# Minibinder variants against the Paraburkholderia terminase small subunit

Target, the terminase small subunit from Paraburkholderia: MSKPAEAPFMNPRLSVKPAEYKRLAGEVLETTRTYVERLSSLAMLARTLRIGIAMNHCDRRDQMLLAELLERTAHQYETEANIERGKMTVVMADAEEAESNAARRRKGLGESVAPRTRTRRKVGASVTALA

Starting minibinder: MSEEKKELIAASIEYQKLLLTVAIPQTIANVAAASGGDGEILKMLEEVAEEAKKLQERLEEVEKNIGDDADEKLREIMKEIVSLLEKLLQ

All structures and binding outcomes here are in silico predictions, drawn from a model's assessment of the interface and not from measurement.

## Along binder helix 1

The first candidate changes Asn30 to Ala, removing an amide that only grazes target Gln76. It is flagged as probably indistinguishable in predicted binding from the starting design, which remains the baseline. Ala30 finds no lasting partner, while binder Gln26 gains a hydrogen bond to target Ser41. The amide seems to contribute little in this design.

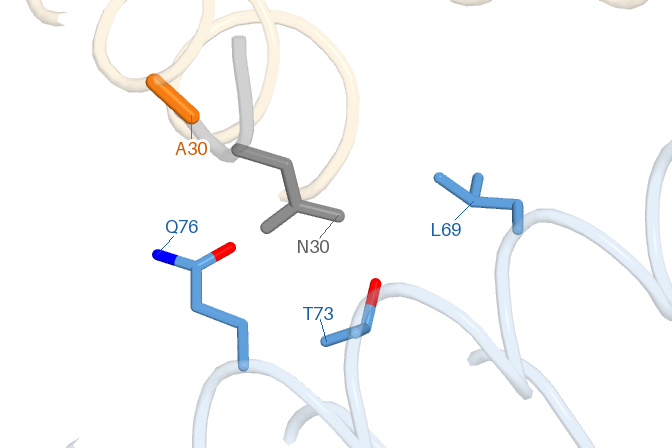
Binder Asn30 to Ala, with the old side chain in gray, the new one in orange, and target Leu69, Thr73 and Gln76 in blue. These views use one predicted model apiece and draw its polar contacts as dashes; some don't hold up in repeat predictions, and the text doesn't count them.

Ala11 to Val enlarges a binder residue that has no consistent contact with the target. Introduced into this binder, the mutation is a predicted setback for binding. The model cannot place the variant reliably, so contacts offer no explanation. Valine branches at its beta carbon and suits helices less well than alanine, which may be the cost.

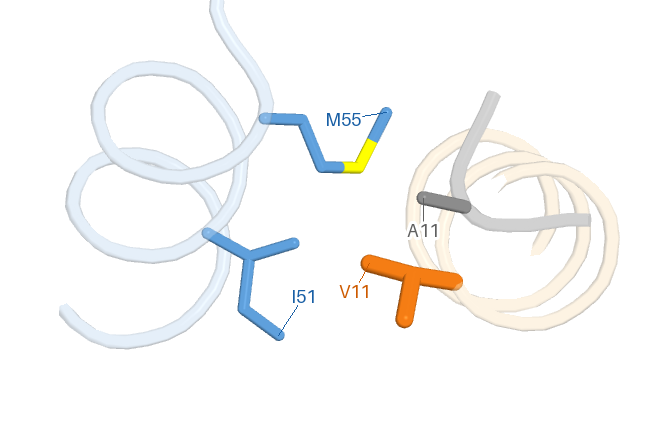
Binder Ala11 to Val, with target Ile51 and Met55.

Ser12 to Leu replaces a small polar side chain that rests against target Met55. For this variant, the computed strength of binding shrinks. No dependable bound arrangement emerges. Leucine usually pairs well with methionine, so the difficulty may be a lack of room.

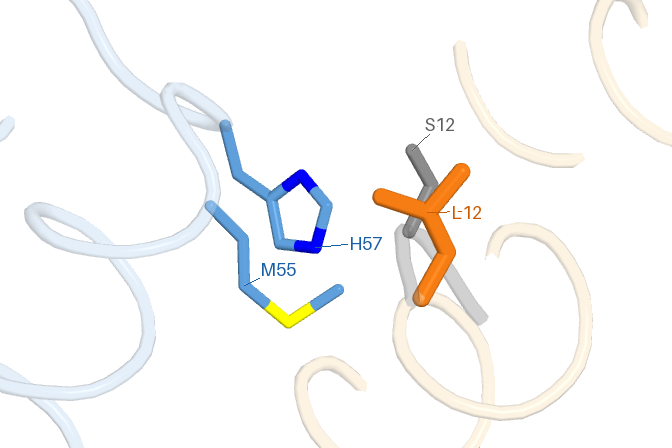
Binder Ser12 to Leu, with target Met55 and His57.

## Facing the target helix from Arg61 to Tyr77

Leu89 to Ala shortens a residue at the end of binder helix 3. The leucine lies against target Leu69 and Arg72 and makes a backbone hydrogen bond to that arginine. Evaluating the mutation suggests poorer predicted binding to the target. The variant's placement is uncertain, but alanine keeps the same backbone groups, so lost side-chain packing is the likelier cause.

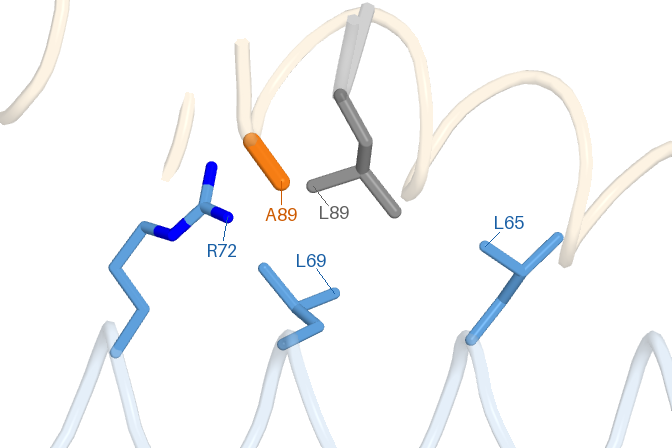
Binder Leu89 to Ala, with target Leu65, Leu69 and Arg72.

Gln26 to Tyr puts an aromatic ring on binder helix 1, where the glutamine lightly brushes target Ser41 and Tyr77. Versus the baseline, the candidate is predicted to bind worse. The model settles on no clear complex. A rigid ring may fit poorly in a space that accepts a slimmer, flexible amide.

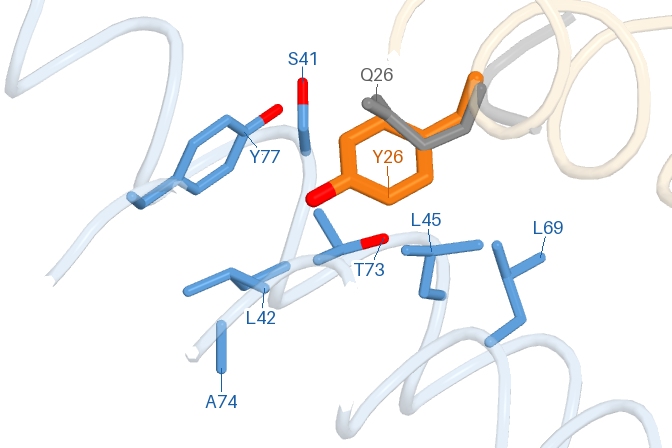
Binder Gln26 to Tyr, laid onto the earlier design's pose, with target residues including Ser41, Leu45, Thr73 and Tyr77.

Glu86 to Lys reverses the charge of a helix 3 residue that forms a salt bridge with target Arg61 and leans on target Leu65. The model says this weakens the interface with the target. It gives no trustworthy geometry, but the likely reason is that attraction to Arg61 turns into repulsion. The starting design is still the baseline.

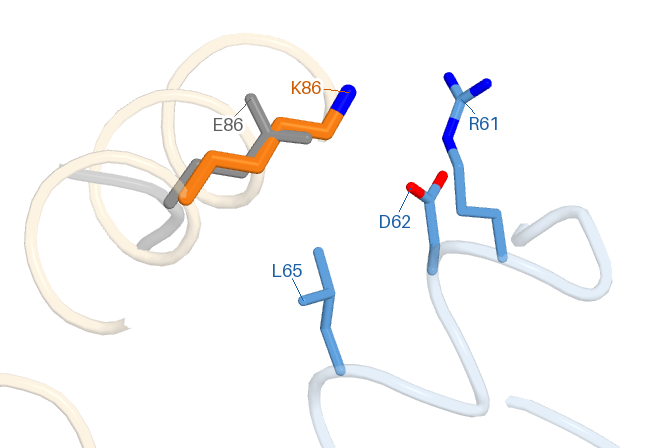
Binder Glu86 to Lys, with target Arg61, Asp62 and Leu65.

## The target's His57 loop and Met44 helix

Arg75 to Gly removes a long, positive side chain from binder helix 3, one with no persistent target contact. The mutation is flagged as probably far tighter than the baseline in predicted binding, and it is carried forward. Gly75 just reaches target His57, and binder Ala11 now sits against target Ile51.

These modest contacts hardly explain so large an effect, especially as glycine tends to destabilize helices. One possibility is that arginine's charge or long reach interferes with seating the binder beside the loop.

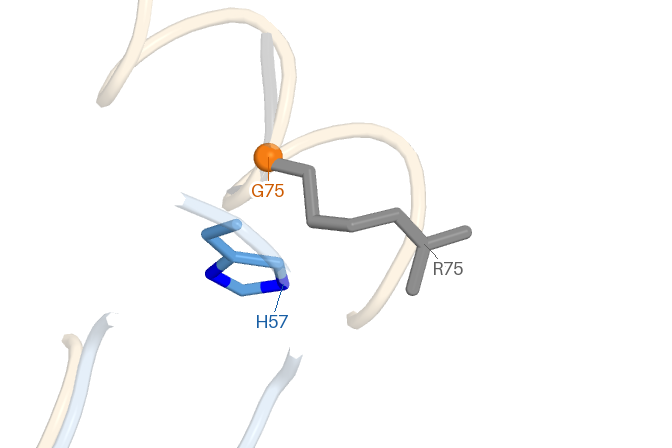
Binder Arg75 to Gly beside target His57, with the old binder laid onto the new pose.

Tyr15 to Phe takes the hydroxyl off a helix 1 ring that, in the Gly75 baseline, contacts target Met44, Arg47, Thr48 and Ile51. In this binder, the mutation is a large setback for predicted binding. The variant has no well-defined docking. Since only the hydroxyl is missing, the position appears to need a polar group, perhaps because Arg47 and Thr48 are close by.

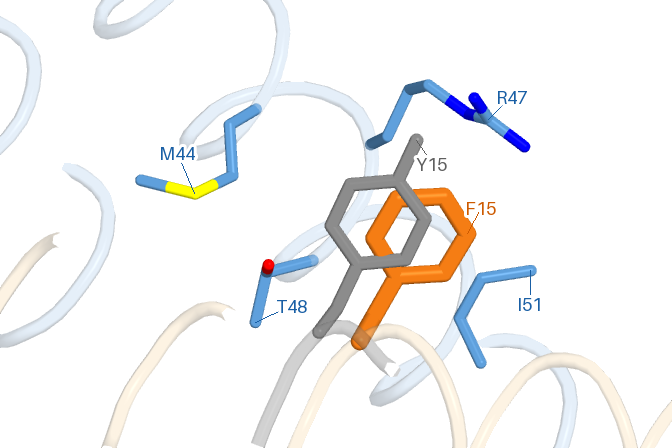
Binder Tyr15 to Phe, with target Met44, Arg47, Thr48 and Ile51.

Gly75 to Thr adds a short, branched side chain where the binder skims target His57. For this variant, the modelled strength of binding shrinks sharply, and glycine stays. No reliable complex is available to inspect. Branching right beside the backbone may crowd the approach to the target loop.

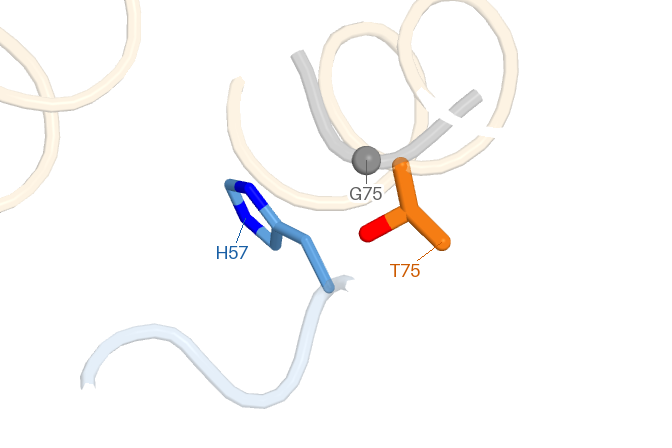
Binder Gly75 to Thr, with target His57.

Leu18 to Phe enlarges a hydrophobic helix 1 residue that touches target Met44. The calculation suggests better binding to the target, and Phe18 joins Gly75 in the baseline. The ring spans target Ser41, Met44 and Leu45, and binder Glu14 also comes to rest on Met44. The broader side chain probably covers this largely nonpolar patch more fully than leucine does.

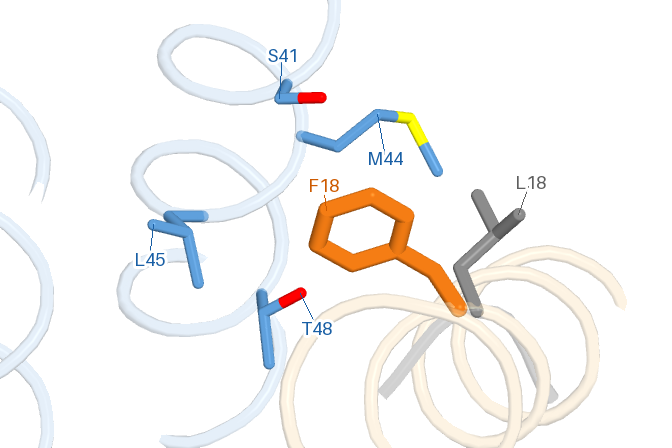
Binder Leu18 to Phe, with target Ser41, Met44, Leu45 and Thr48.

Asp71 to His alters a helix 3 residue that hydrogen bonds to target His57 through both backbone and side chain. Versus the baseline, the candidate is expected to bind about equally well, so Asp71 stays.

His71 keeps a backbone hydrogen bond to His57, forms one to the backbone of target Met55, and nestles against both residues. Binder Gly75 also gains a backbone hydrogen bond to His57. These additions may only compensate for what the aspartate supplied, since a busier interface brings no clear predicted gain here.

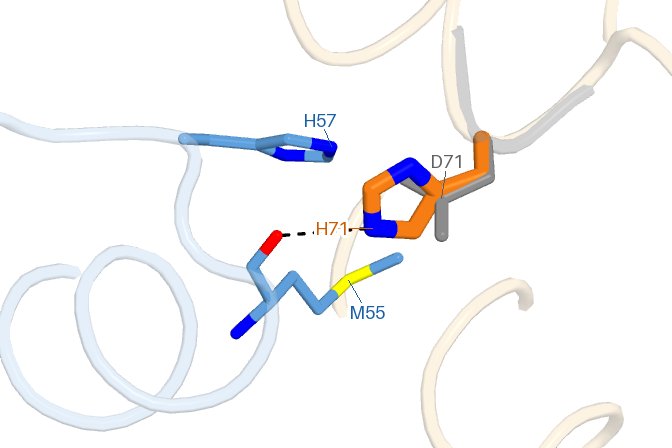
Binder Asp71 to His, with target Met55 and His57.

Met78 to Glu places a charge on helix 3 where the methionine lies against target His57 and Cys58. The model says the interface weakens greatly, and it cannot position the variant with confidence. A carboxylate here would probably give up nonpolar packing and shed water without finding a compensating partner.

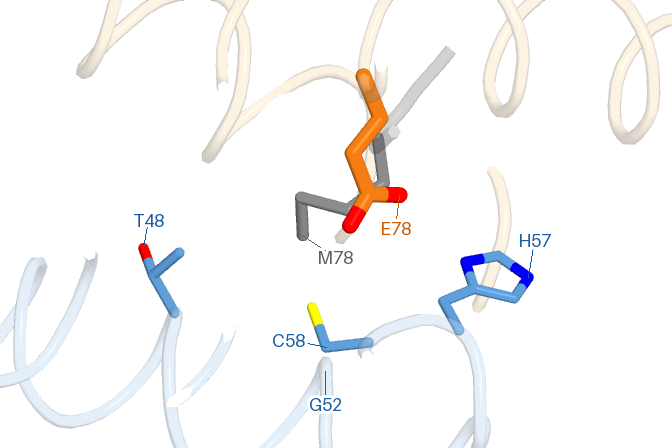
Binder Met78 to Glu, with target Thr48, Gly52, His57 and Cys58.

Gly75 to Glu adds an acidic side chain at the binder's glancing contact with target His57. It is flagged as probably indistinguishable from the baseline in computed binding, and glycine is kept. Glu75 settles against His57, while binder Lys79 loses its packing with target Asp62, possibly an even trade.

Size alone therefore seems not to govern position 75. Glutamate has neither arginine's positive charge nor threonine's beta branch, although it is also the only one of these tried alongside Phe18.

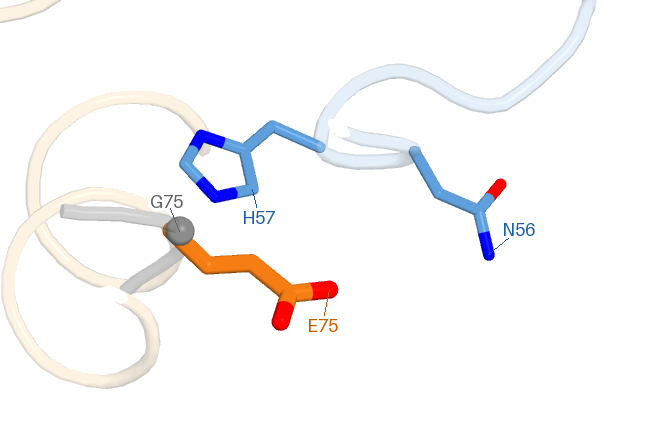
Binder Gly75 to Glu, with target Asn56 and His57.

Tyr15 to Asn substitutes a small amide for the binder ring that covers target Met44, Arg47, Thr48 and Ile51. Introduced here, the mutation is a predicted improvement for binding, and it enters the baseline with Phe18 and Gly75.

Asn15 hydrogen bonds to target Arg47 and fits against Arg47 and Thr48, while binder Glu14 gains a salt bridge to the same arginine. Tyrosine and asparagine side chains can both hydrogen bond, whereas phenylalanine's cannot, so polarity seems to matter more than ring area. The smaller residue may also free Arg47 to reach Glu14.

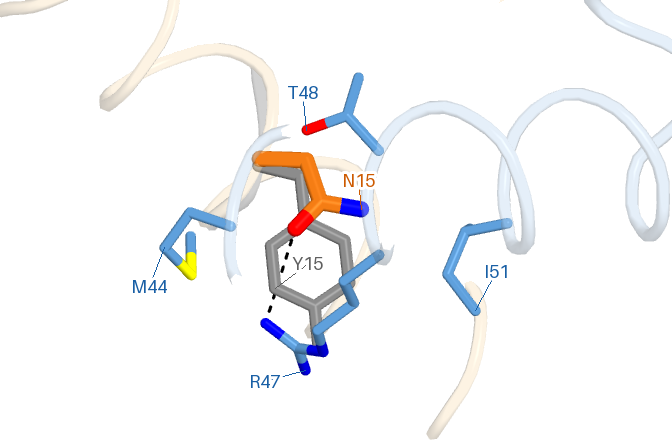
Binder Tyr15 to Asn, with target Met44, Arg47, Thr48 and Ile51.

## Around target Arg72 and Gln76

Leu89 to Met offers a longer, more flexible side chain where the binder's leucine contacts target Leu65, Leu69 and Arg72. For this variant, the predicted strength of binding persists at about the same level, and leucine stays. Met89 retains those contacts and the backbone hydrogen bond to Arg72, and it also reaches target Glu68. Taken with the alanine result, this suggests that hydrophobic bulk matters more than exact shape.

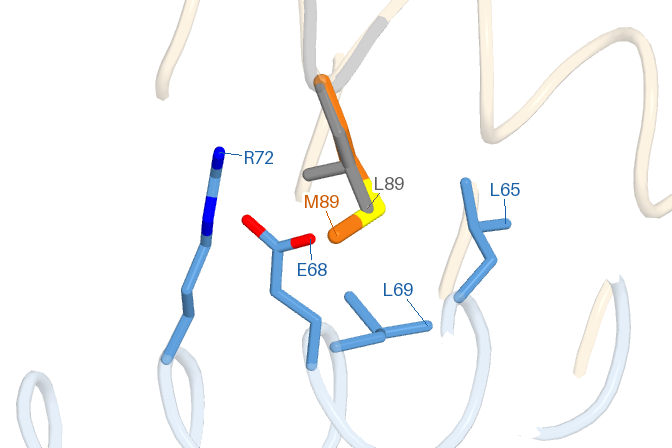
Binder Leu89 to Met, with target Leu65, Glu68, Leu69 and Arg72.

Asn30 to Thr changes a helix 1 residue that, in the current baseline, hydrogen bonds to target Gln76. The prediction suggests essentially unchanged binding, so Asn30 is retained. Thr30 bonds to the same partner. Because alanine is also tolerated in the starting design, this contact is probably a minor one.

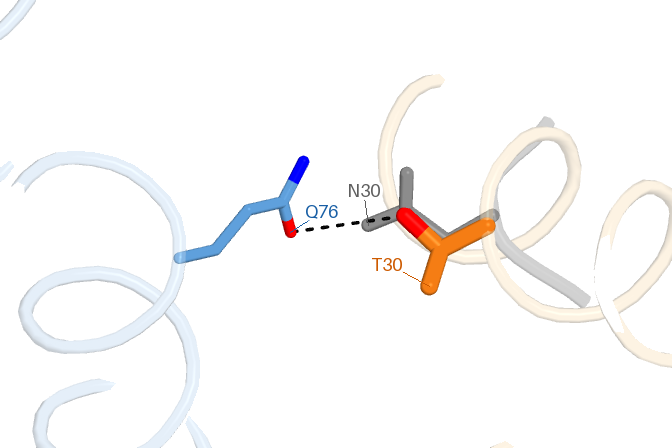
Binder Asn30 to Thr, with target Gln76.

## The whole interface

The best design carries Tyr15 to Asn, Leu18 to Phe and Arg75 to Gly. It is predicted to bind far better than the starting design, with a confidently modelled interface.

Its sequence: MSEEKKELIAASIENQKFLLTVAIPQTIANVAAASGGDGEILKMLEEVAEEAKKLQERLEEVEKNIGDDADEKLGEIMKEIVSLLEKLLQ

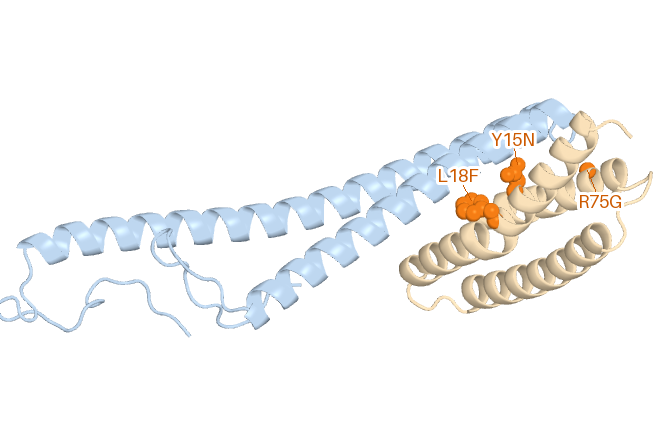
The final complex, with the target in pale blue, the binder in pale orange, and the side chains that differ from the start as orange spheres.

On binder helix 1, the predictions favor an aromatic residue at position 18 against target Ser41, Met44 and Leu45. They also favor a small hydrogen-bonding residue at 15, which engages target Arg47 together with binder Glu14. Ala11 and Ser12 are best left small beside target Ile51 and Met55, and Gln26, which hydrogen bonds to target Tyr77, is preferred over tyrosine.

On binder helix 3, they favor glycine at 75, with glutamate tolerated, and nonpolar Met78 against the target's His57 loop. Further along, they favor an acid at 86 for target Arg61, and leucine or methionine at 89 for target Leu65, Leu69 and Arg72.

Binder positions 30 and 71 accept the alternatives tried. Binder Leu8, Leu19, Val82 and Leu85 add hydrophobic packing, and Lys79 forms salt bridges with target Asp59 and Asp62, but no candidate tests their importance.

The binder choices that the predictions disfavor most are arginine or threonine at 75, phenylalanine at 15 and glutamate at 78. They also argue against valine at 11, leucine at 12, tyrosine at 26, lysine at 86 and alanine at 89.